# Fitting a helical minibinder to a Rieske domain

This site on a Rieske domain-containing protein poses a mixed chemical problem: acidic side chains and exposed backbone lie right beside hydrophobic ones. A binder has to cover the greasy parts while giving the polar groups either a partner or access to water.

Target sequence: MFYVCKLDDLEIGDSIKLEQYKPPIAVIRGESGQVYAIDDTCTHAEASFCDGFVEGDTVECPLHMSVFCLKTGAPDNPPAIKAVATHIVNIKDGDVFIEVQR

Starting minibinder, 94 residues: SQRQMRQYYEEVKEFVAELKRKFPVSGEQLRVIQELLDAAEGVVNDASRENIAEFDRRTRAFVKAFQTGASRSEKPVLHKILKRVNGILVLAQQ

Computed backbone of the complex, before any changes:
């Protein structure tokens, strides 16, 4: 389990890129207020989801506009066809932790 | 169509102008913007594989040049630009 940040420091629509992991992990707060953790690299093109656009509980890749579900890591539309890995998020006493699933 | 790609290109220019009006843009970012616009126009005029590949390279450079330091207020304008850029790319590959 790895400490990320205070929940209050991660605003809705914001993300934190954890570059210590290979591949990096994106921690993203969706518009629902839920926090998600996914592999940061878009499966179609090597773009960072932290550079993407959050809408609802999805993130849109900045290069070719594939939209990925933050909960499942699955792409909603081409050109991406493969999901990204998701990781467990735990929020405890206002602190955000992740548990990497690889 | 080429007409549709030309329309998207004109919209990209409009939103680039908006970006430059609203936010400070460094000299390097200006160069990257100009290279993107030139590559987009190249594809609109001739959708060859070579021109499409160059346009894709310049789009990647644009995302890289603006990803560091992009504020929450910059993201909506960047989104409008990239949506139209992607529109050109999709049409050129048809």
């Amino acid at each position: 389990m790895f400490y990320v940040c205070k929940l209050d420091d991660l605003e809705i629509g914001d993300s934190i890129k954890l570059e210590q992991y290979k591949p990096p992990i994106a921690v993203i707060r969706g518009e629902s207020g839920q926090v998600y953790a996914i592999d940061d690299t878009c499966t179609h093109a090597e773009a960072s989801f932290c550079d993407g656009f959050v809408e609802g509980d999805t993130v849109e890749c900045p290069l070719h506009m594939s939209v990925f579900c933050l909960k499942t890591g699955a792409p909603d539309n081409p050109p991406a066809i493969k999901a990204v890995a998701t990781h467990i998020v735990n929020i405890k006493d206002g602190d955000v932790f992740i548990e990497v699933q690889r | 169509s080429q007409r549709q790609m030309r329309q998207y290109y004109e919209e990209v220019k409009e939103f680039v102008a908006e970006l430059k009006r609203k936010f400070p843009v460094s000299g390097e970012q200006l160069r990257v913007i100009q290279e993107l616009l030139d590559a987009a126009e190249g594809v609109v005029n001739d959708a060859s594989r070579e021109n499409i590949a160059e346009f894709d390279r310049r789009t990647r450079a644009f995302v890289k040049a603006f990803q560091t330091g992009a504020s929450r207020s910059e993201k909506p304008v960047l989104h409008k630009i990239l949506k139209r850029v992607n529109g050109i790319l999709v049409l050129a590959q048809q």

The binder meets the site with helices 3 and 4 and the loop between them. Each design makes two swaps in the parent, meaning the best design so far, and is judged against it. All structures and outcomes here are computed predictions, with no experiment behind them.

## The connecting loop and its flanking helices

With R72M and H79F, predicted affinity is far lower than for the starting design. The binder's loop residue R72 forms salt bridges with target E11 and D14, while H79 on helix 4 rests against target F53 and hydrogen-bonds to E60. Neither replacement can supply those polar interactions, which may be why no reliable binding pose emerges.

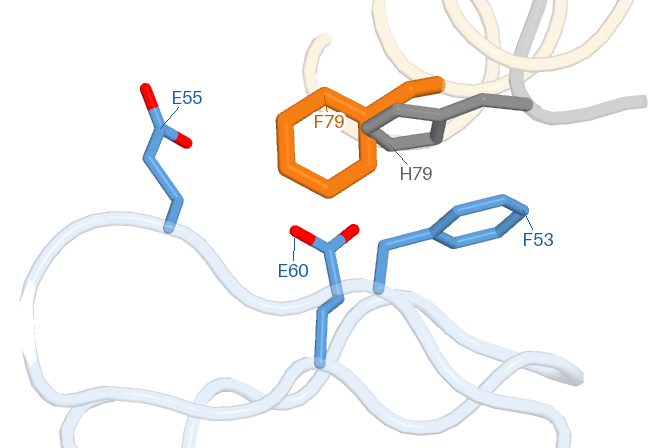
H79F beside target F53, E55 and E60, with the old side chain gray, the new one orange and target residues blue. In every panel, a dashed line is a polar contact in that particular model; the discussion ignores those that don't recur across predictions.

Pairing T59F with R72Y is predicted to be strongly deleterious. T59 on helix 3 only grazes target L63, and phenylalanine adds considerable bulk there. Tyrosine removes the charge facing target E11 and D14. The modelled complex is too uncertain to show which matters more.

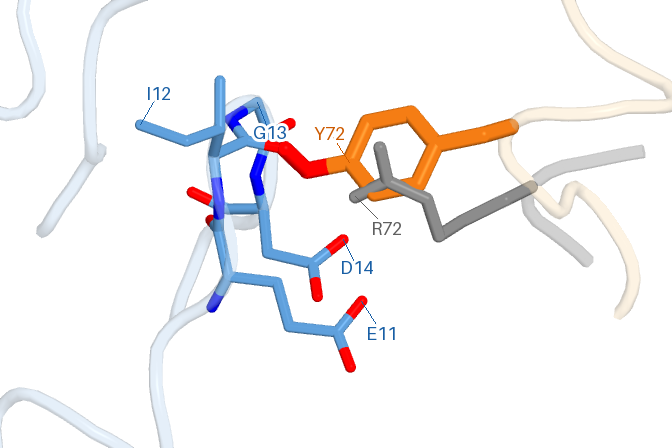
R72Y near target E11, I12, G13 and D14.

R72Q comes next with L82F, and predicted affinity falls steeply. The parent's L82, on helix 4, lies against target F53. A rigid ring might crowd that contact, and glutamine gives up the loop's salt bridges, but there is no dependable pose in which to check either idea.

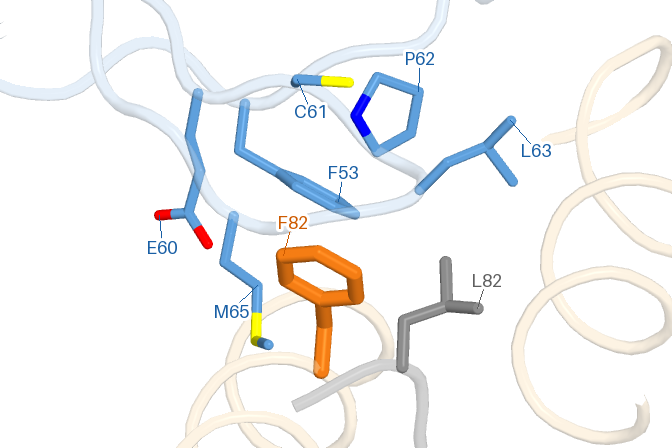
L82F among target F53, E60, P62 and M65.

Q67A with R84P is predicted to be beneficial, and this design becomes the parent. Q67 on helix 3 sits against target D51, which alanine hardly reaches. Position 84 on helix 4 makes no lasting target contact before or after, though neighbouring K83 loses its salt bridge to target E60. The contacts do not explain the gain, especially since proline usually strains a helix.

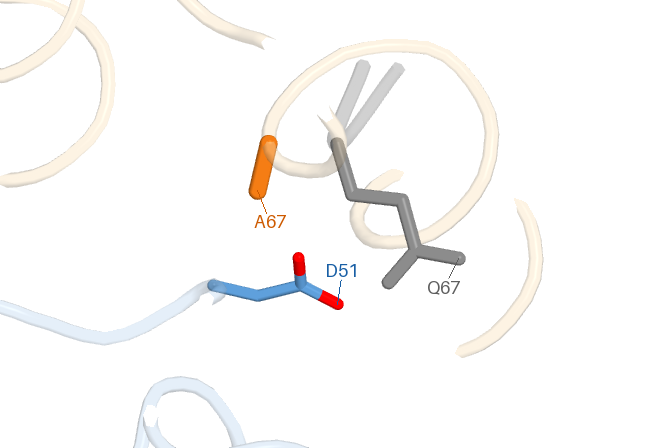
Q67A next to target D51.

## The helix faces around target D51 and F53

Predicted affinity drops sharply with V63F and L82R. Binder V63, on helix 3, nestles against target P62 and L63, and binder L82 against F53. One swap enlarges a compact side chain and the other puts a charge at a hydrophobic contact. Either could explain why the binder no longer docks convincingly.

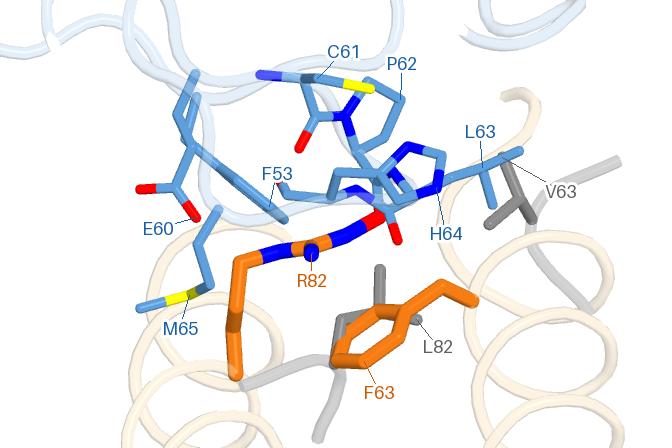
L82R and V63F with target F53, E60, P62 and L63.

The combination of K75T and H79I also has much lower predicted affinity. K75 on helix 4 lies along target F53 and hydrogen-bonds to the backbone of C50 and G52. Threonine is probably too short for that job, and isoleucine cannot replace the bond from H79 to target E60. No trustworthy pose results.

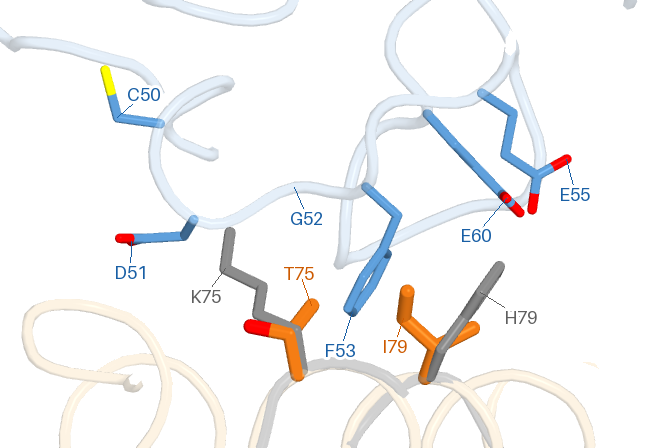
H79I and K75T, laid onto the parent's pose, near target C50, G52, F53 and E60.

For V63L plus A67N, predicted affinity is lower. Leucine keeps valine's contacts with target P62 and L63, and asparagine adds packing and a hydrogen bond at target D51. However, binder L78 loses contact with target F53, so the new bond may come at the expense of hydrophobic packing.

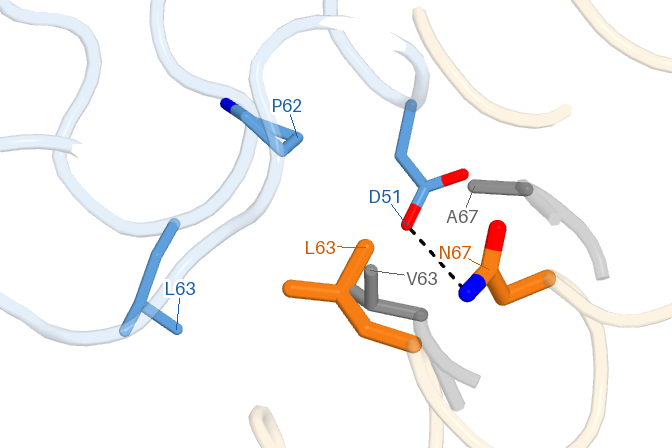
V63L and A67N facing target D51, P62 and L63.

F55H together with T68H is predicted to be neutral, so the parent stays. Position 55 on helix 3 has no persistent target contact with either side chain. In the loop, histidine preserves threonine's hydrogen bond to target D51, consistent with the similar result. Binder H79 also gains packing against target E60, without evident benefit.

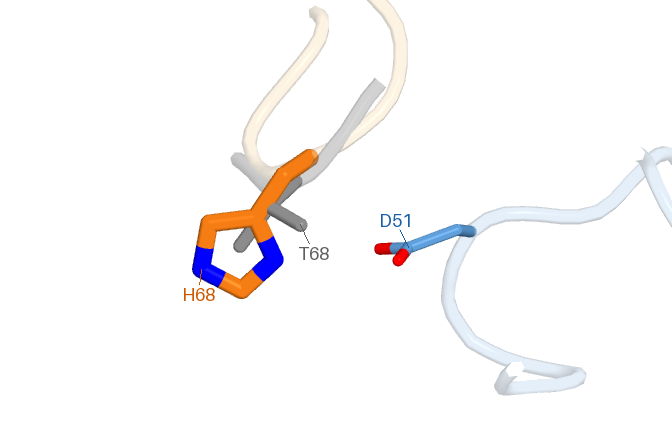
T68H beside target D51.

Swapping in V63A and K75I sends predicted affinity far down. Alanine offers less surface to target P62 and L63, and isoleucine has no amino group for the backbone of target C50 and G52. The binder finds no clear placement, plausibly because both helices lose some grip.

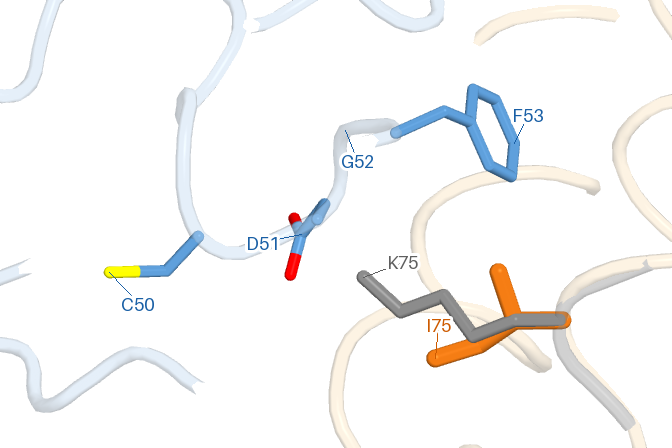
K75I superimposed on the parent's pose, with target C50, D51, G52 and F53.

L82E with N86D is predicted to be severely deleterious. On the parent's helix 4, L82 touches target F53, and N86 touches target H64 and M65. Both become carboxylates facing an already acidic protein. The pose is unresolved, but repulsion and the cost of stripping water from charges are reasonable suspects.

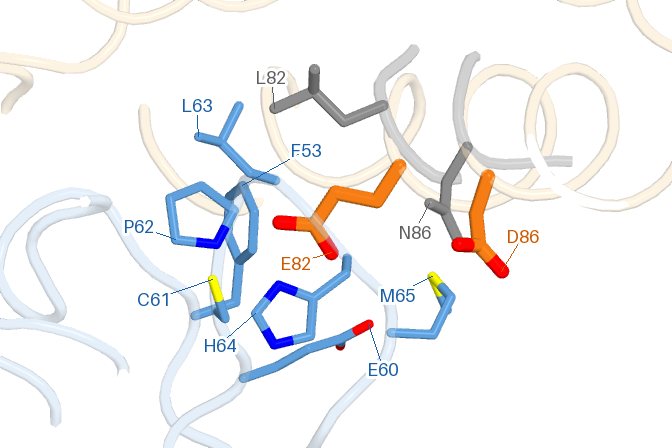
L82E and N86D overlaid on the parent's pose, near target F53, E60, H64 and M65.

When V63L is paired with L82Y, predicted affinity falls a long way. The parent's contacts with target P62, L63 and F53 give way to an uncertain pose. The earlier V63L design still docks, which points tentatively to the bulky tyrosine beside target F53.

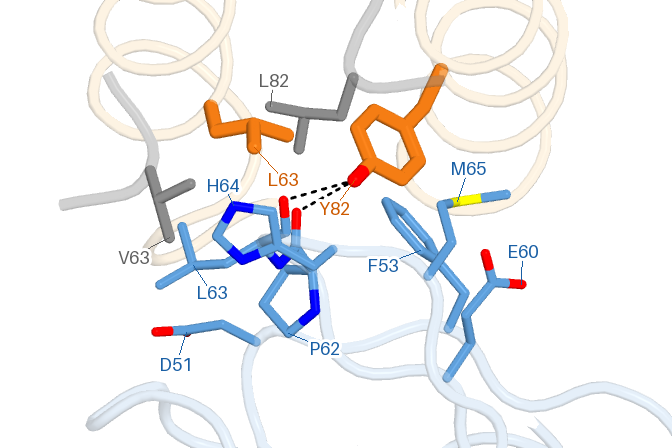
L82Y and V63L with target D51, F53, P62 and L63.

## The acidic edge and its neighbours

R72L and H79N give a far lower predicted affinity. In this parent, R72 leans on target E11 and forms a salt bridge with D14, which leucine cannot do. Asparagine can hydrogen-bond but lacks the ring that H79 lays against target F53, and it may not reach E60. The new contacts cannot be assigned reliably.

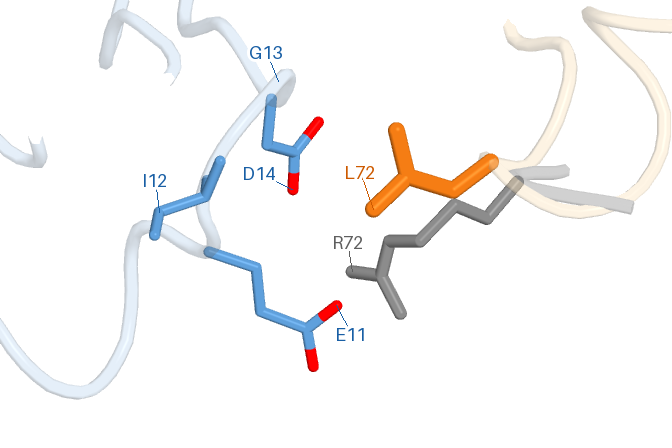
R72L alongside target E11, G13 and D14.

A large fall in predicted affinity follows A67Y and K83N. Binder A67 only brushes target D51, as K83 does target M65, so little direct contact is at stake. Even so, the pose becomes unreliable, perhaps because tyrosine is too big for the space.

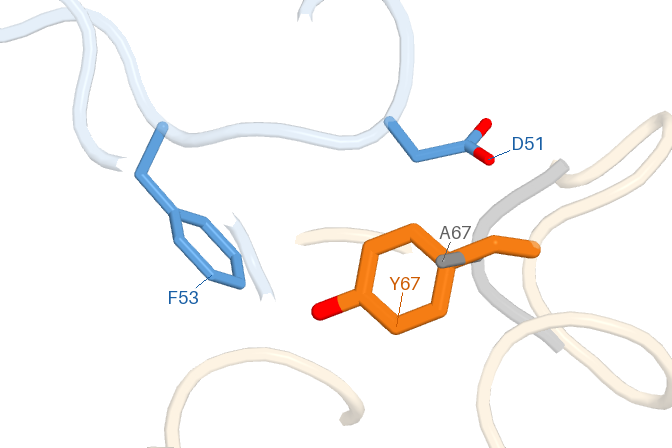
A67Y near target D51 and F53.

A67H combined with T68Y is predicted to be highly deleterious. Histidine reaches further than alanine, touching target D51 and F53 and bonding to the D51 backbone. Tyrosine, though, loses threonine's hydrogen bond and merely skims target K17, E19 and D51. Binder R72 gains packing on target D14, but K75 and L78 both come off target F53. These losses seem to outweigh the additions.

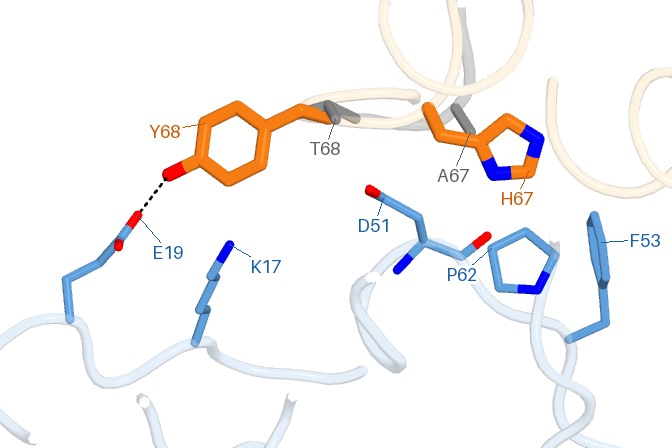
A67H and T68Y with target K17, E19, D51 and F53.

Predicted affinity falls with T68N and R72H. Asparagine scarcely meets target D51, where threonine makes a hydrogen bond. Histidine hydrogen-bonds to target D14 in place of arginine's salt bridge and E11 contact. A looser hold by the loop is a plausible cause, though the two effects cannot be separated.

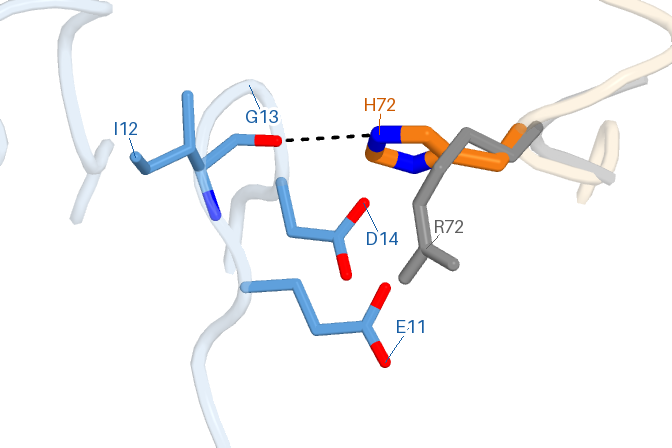
R72H facing target E11, G13 and D14.

## Along helix 4

With K75Y and L82M, predicted affinity is much lower. Tyrosine is unlikely to copy lysine's bonding to the backbone of target C50 and G52, while methionine offers target F53 a more flexible partner than leucine. The lysine swap is chemically the more drastic, but no credible pose is available to settle the matter.

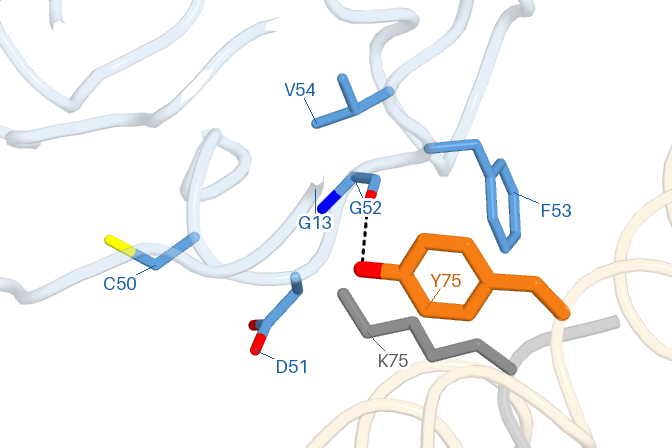
K75Y among target C50, D51, G52 and F53.

K75Q plus N86Q is likewise predicted to be very deleterious. Q86 retains asparagine's packing on target H64 and M65 and adds a hydrogen bond to the H64 backbone. Q75 loses the bonds to target C50 and G52 and hardly touches F53. This suggests that lysine's interactions are worth more than the extra bond further along the helix.

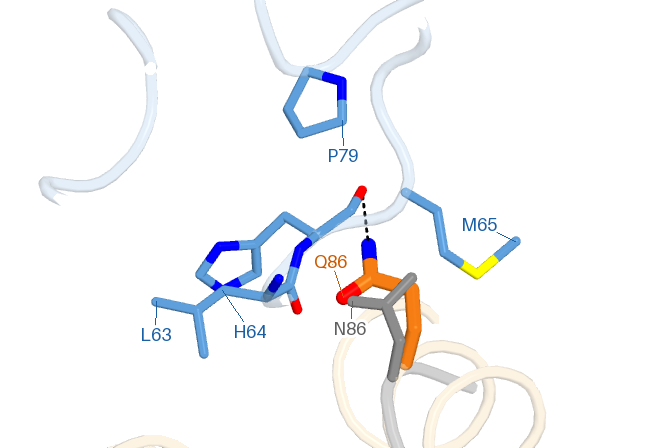
N86Q beside target L63, H64, M65 and P79.

## The loop region and the scaffold

Predicted affinity rises with A67L and R72Q, and both swaps are carried forward. Leucine packs against target D51 and F53, where alanine only grazes D51. Glutamine trades arginine's salt bridge and E11 contact for hydrogen bonds to target D14 and the G13 backbone. Binder V63 gains contact with target D51, while L78 leaves F53, a loss that L67 may cover. A charge at 72 thus appears dispensable, which casts suspicion on L82F in the earlier R72Q design.

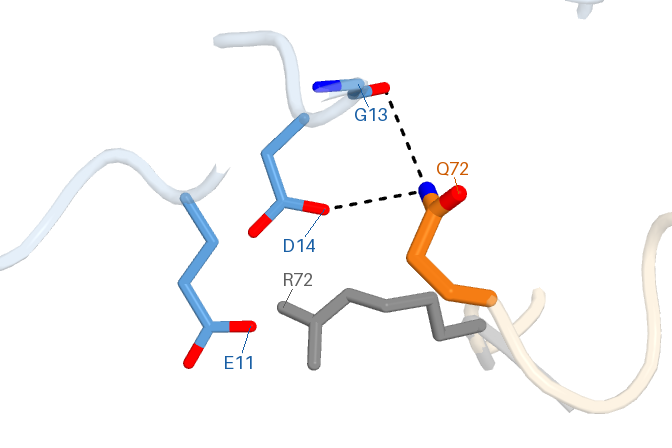
R72Q near target E11, G13 and D14.

Adding G42A and F55H gives higher predicted affinity, making this the new parent. Neither position 42 on helix 2 nor 55 on helix 3 holds a target contact before or after, so the interface offers no explanation. Alanine may steady its helix better than glycine does. F55H also appears in the neutral design, but with a different partner and parent, so the credit stays unassigned.

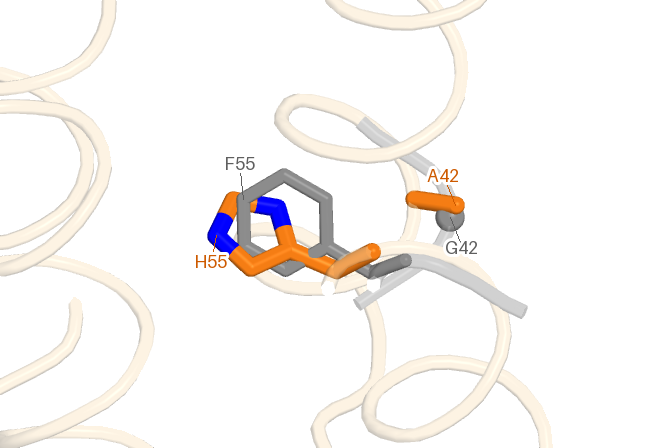
G42A and F55H, with no target residue close enough to draw.

## The whole interface

The best design carries G42A, F55H, Q67L, R72Q and R84P. Its predicted affinity is far higher than the starting design's, and its interface is modelled with confidence.

Final sequence: SQRQMRQYYEEVKEFVAELKRKFPVSGEQLRVIQELLDAAEAVVNDASRENIAEHDRRTRAFVKAFLTGASQSEKPVLHKILKPVNGILVLAQQ

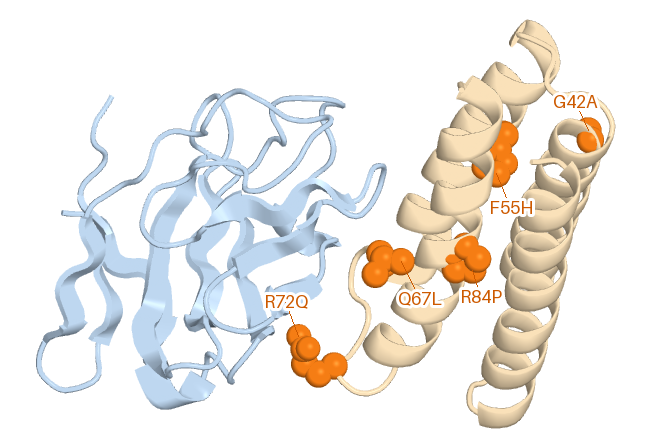
The final complex, with the target pale blue, the binder pale orange and side chains that differ from the start as orange spheres.

The predictions favor a binder that surrounds target F53 while satisfying the polar groups nearby. On helix 4, that means a long lysine at 75 for the target's C50 and G52 backbone, histidine at 79 for F53 and E60, leucine at 82 for F53, and a neutral asparagine at 86 for H64 and M65. Every design altering these positions has far lower predicted affinity, although the swaps always come in pairs.

On helix 3, the predictions favor a compact valine at 63 against target P62 and L63, and an aliphatic residue at 67, with leucine in the best design. Binder D56 and R60 hydrogen-bond to target H64 and the A45 backbone respectively, but neither is varied. The loop does best with hydrogen-bonding side chains: threonine or histidine at 68 for target D51, and glutamine or arginine at 72 for target D14.

The things to avoid, by the same predictions, are aromatic or charged residues at 82, rings at 67, hydrophobic residues at 72, and any new hydrogen bond gained at the cost of packing around target F53.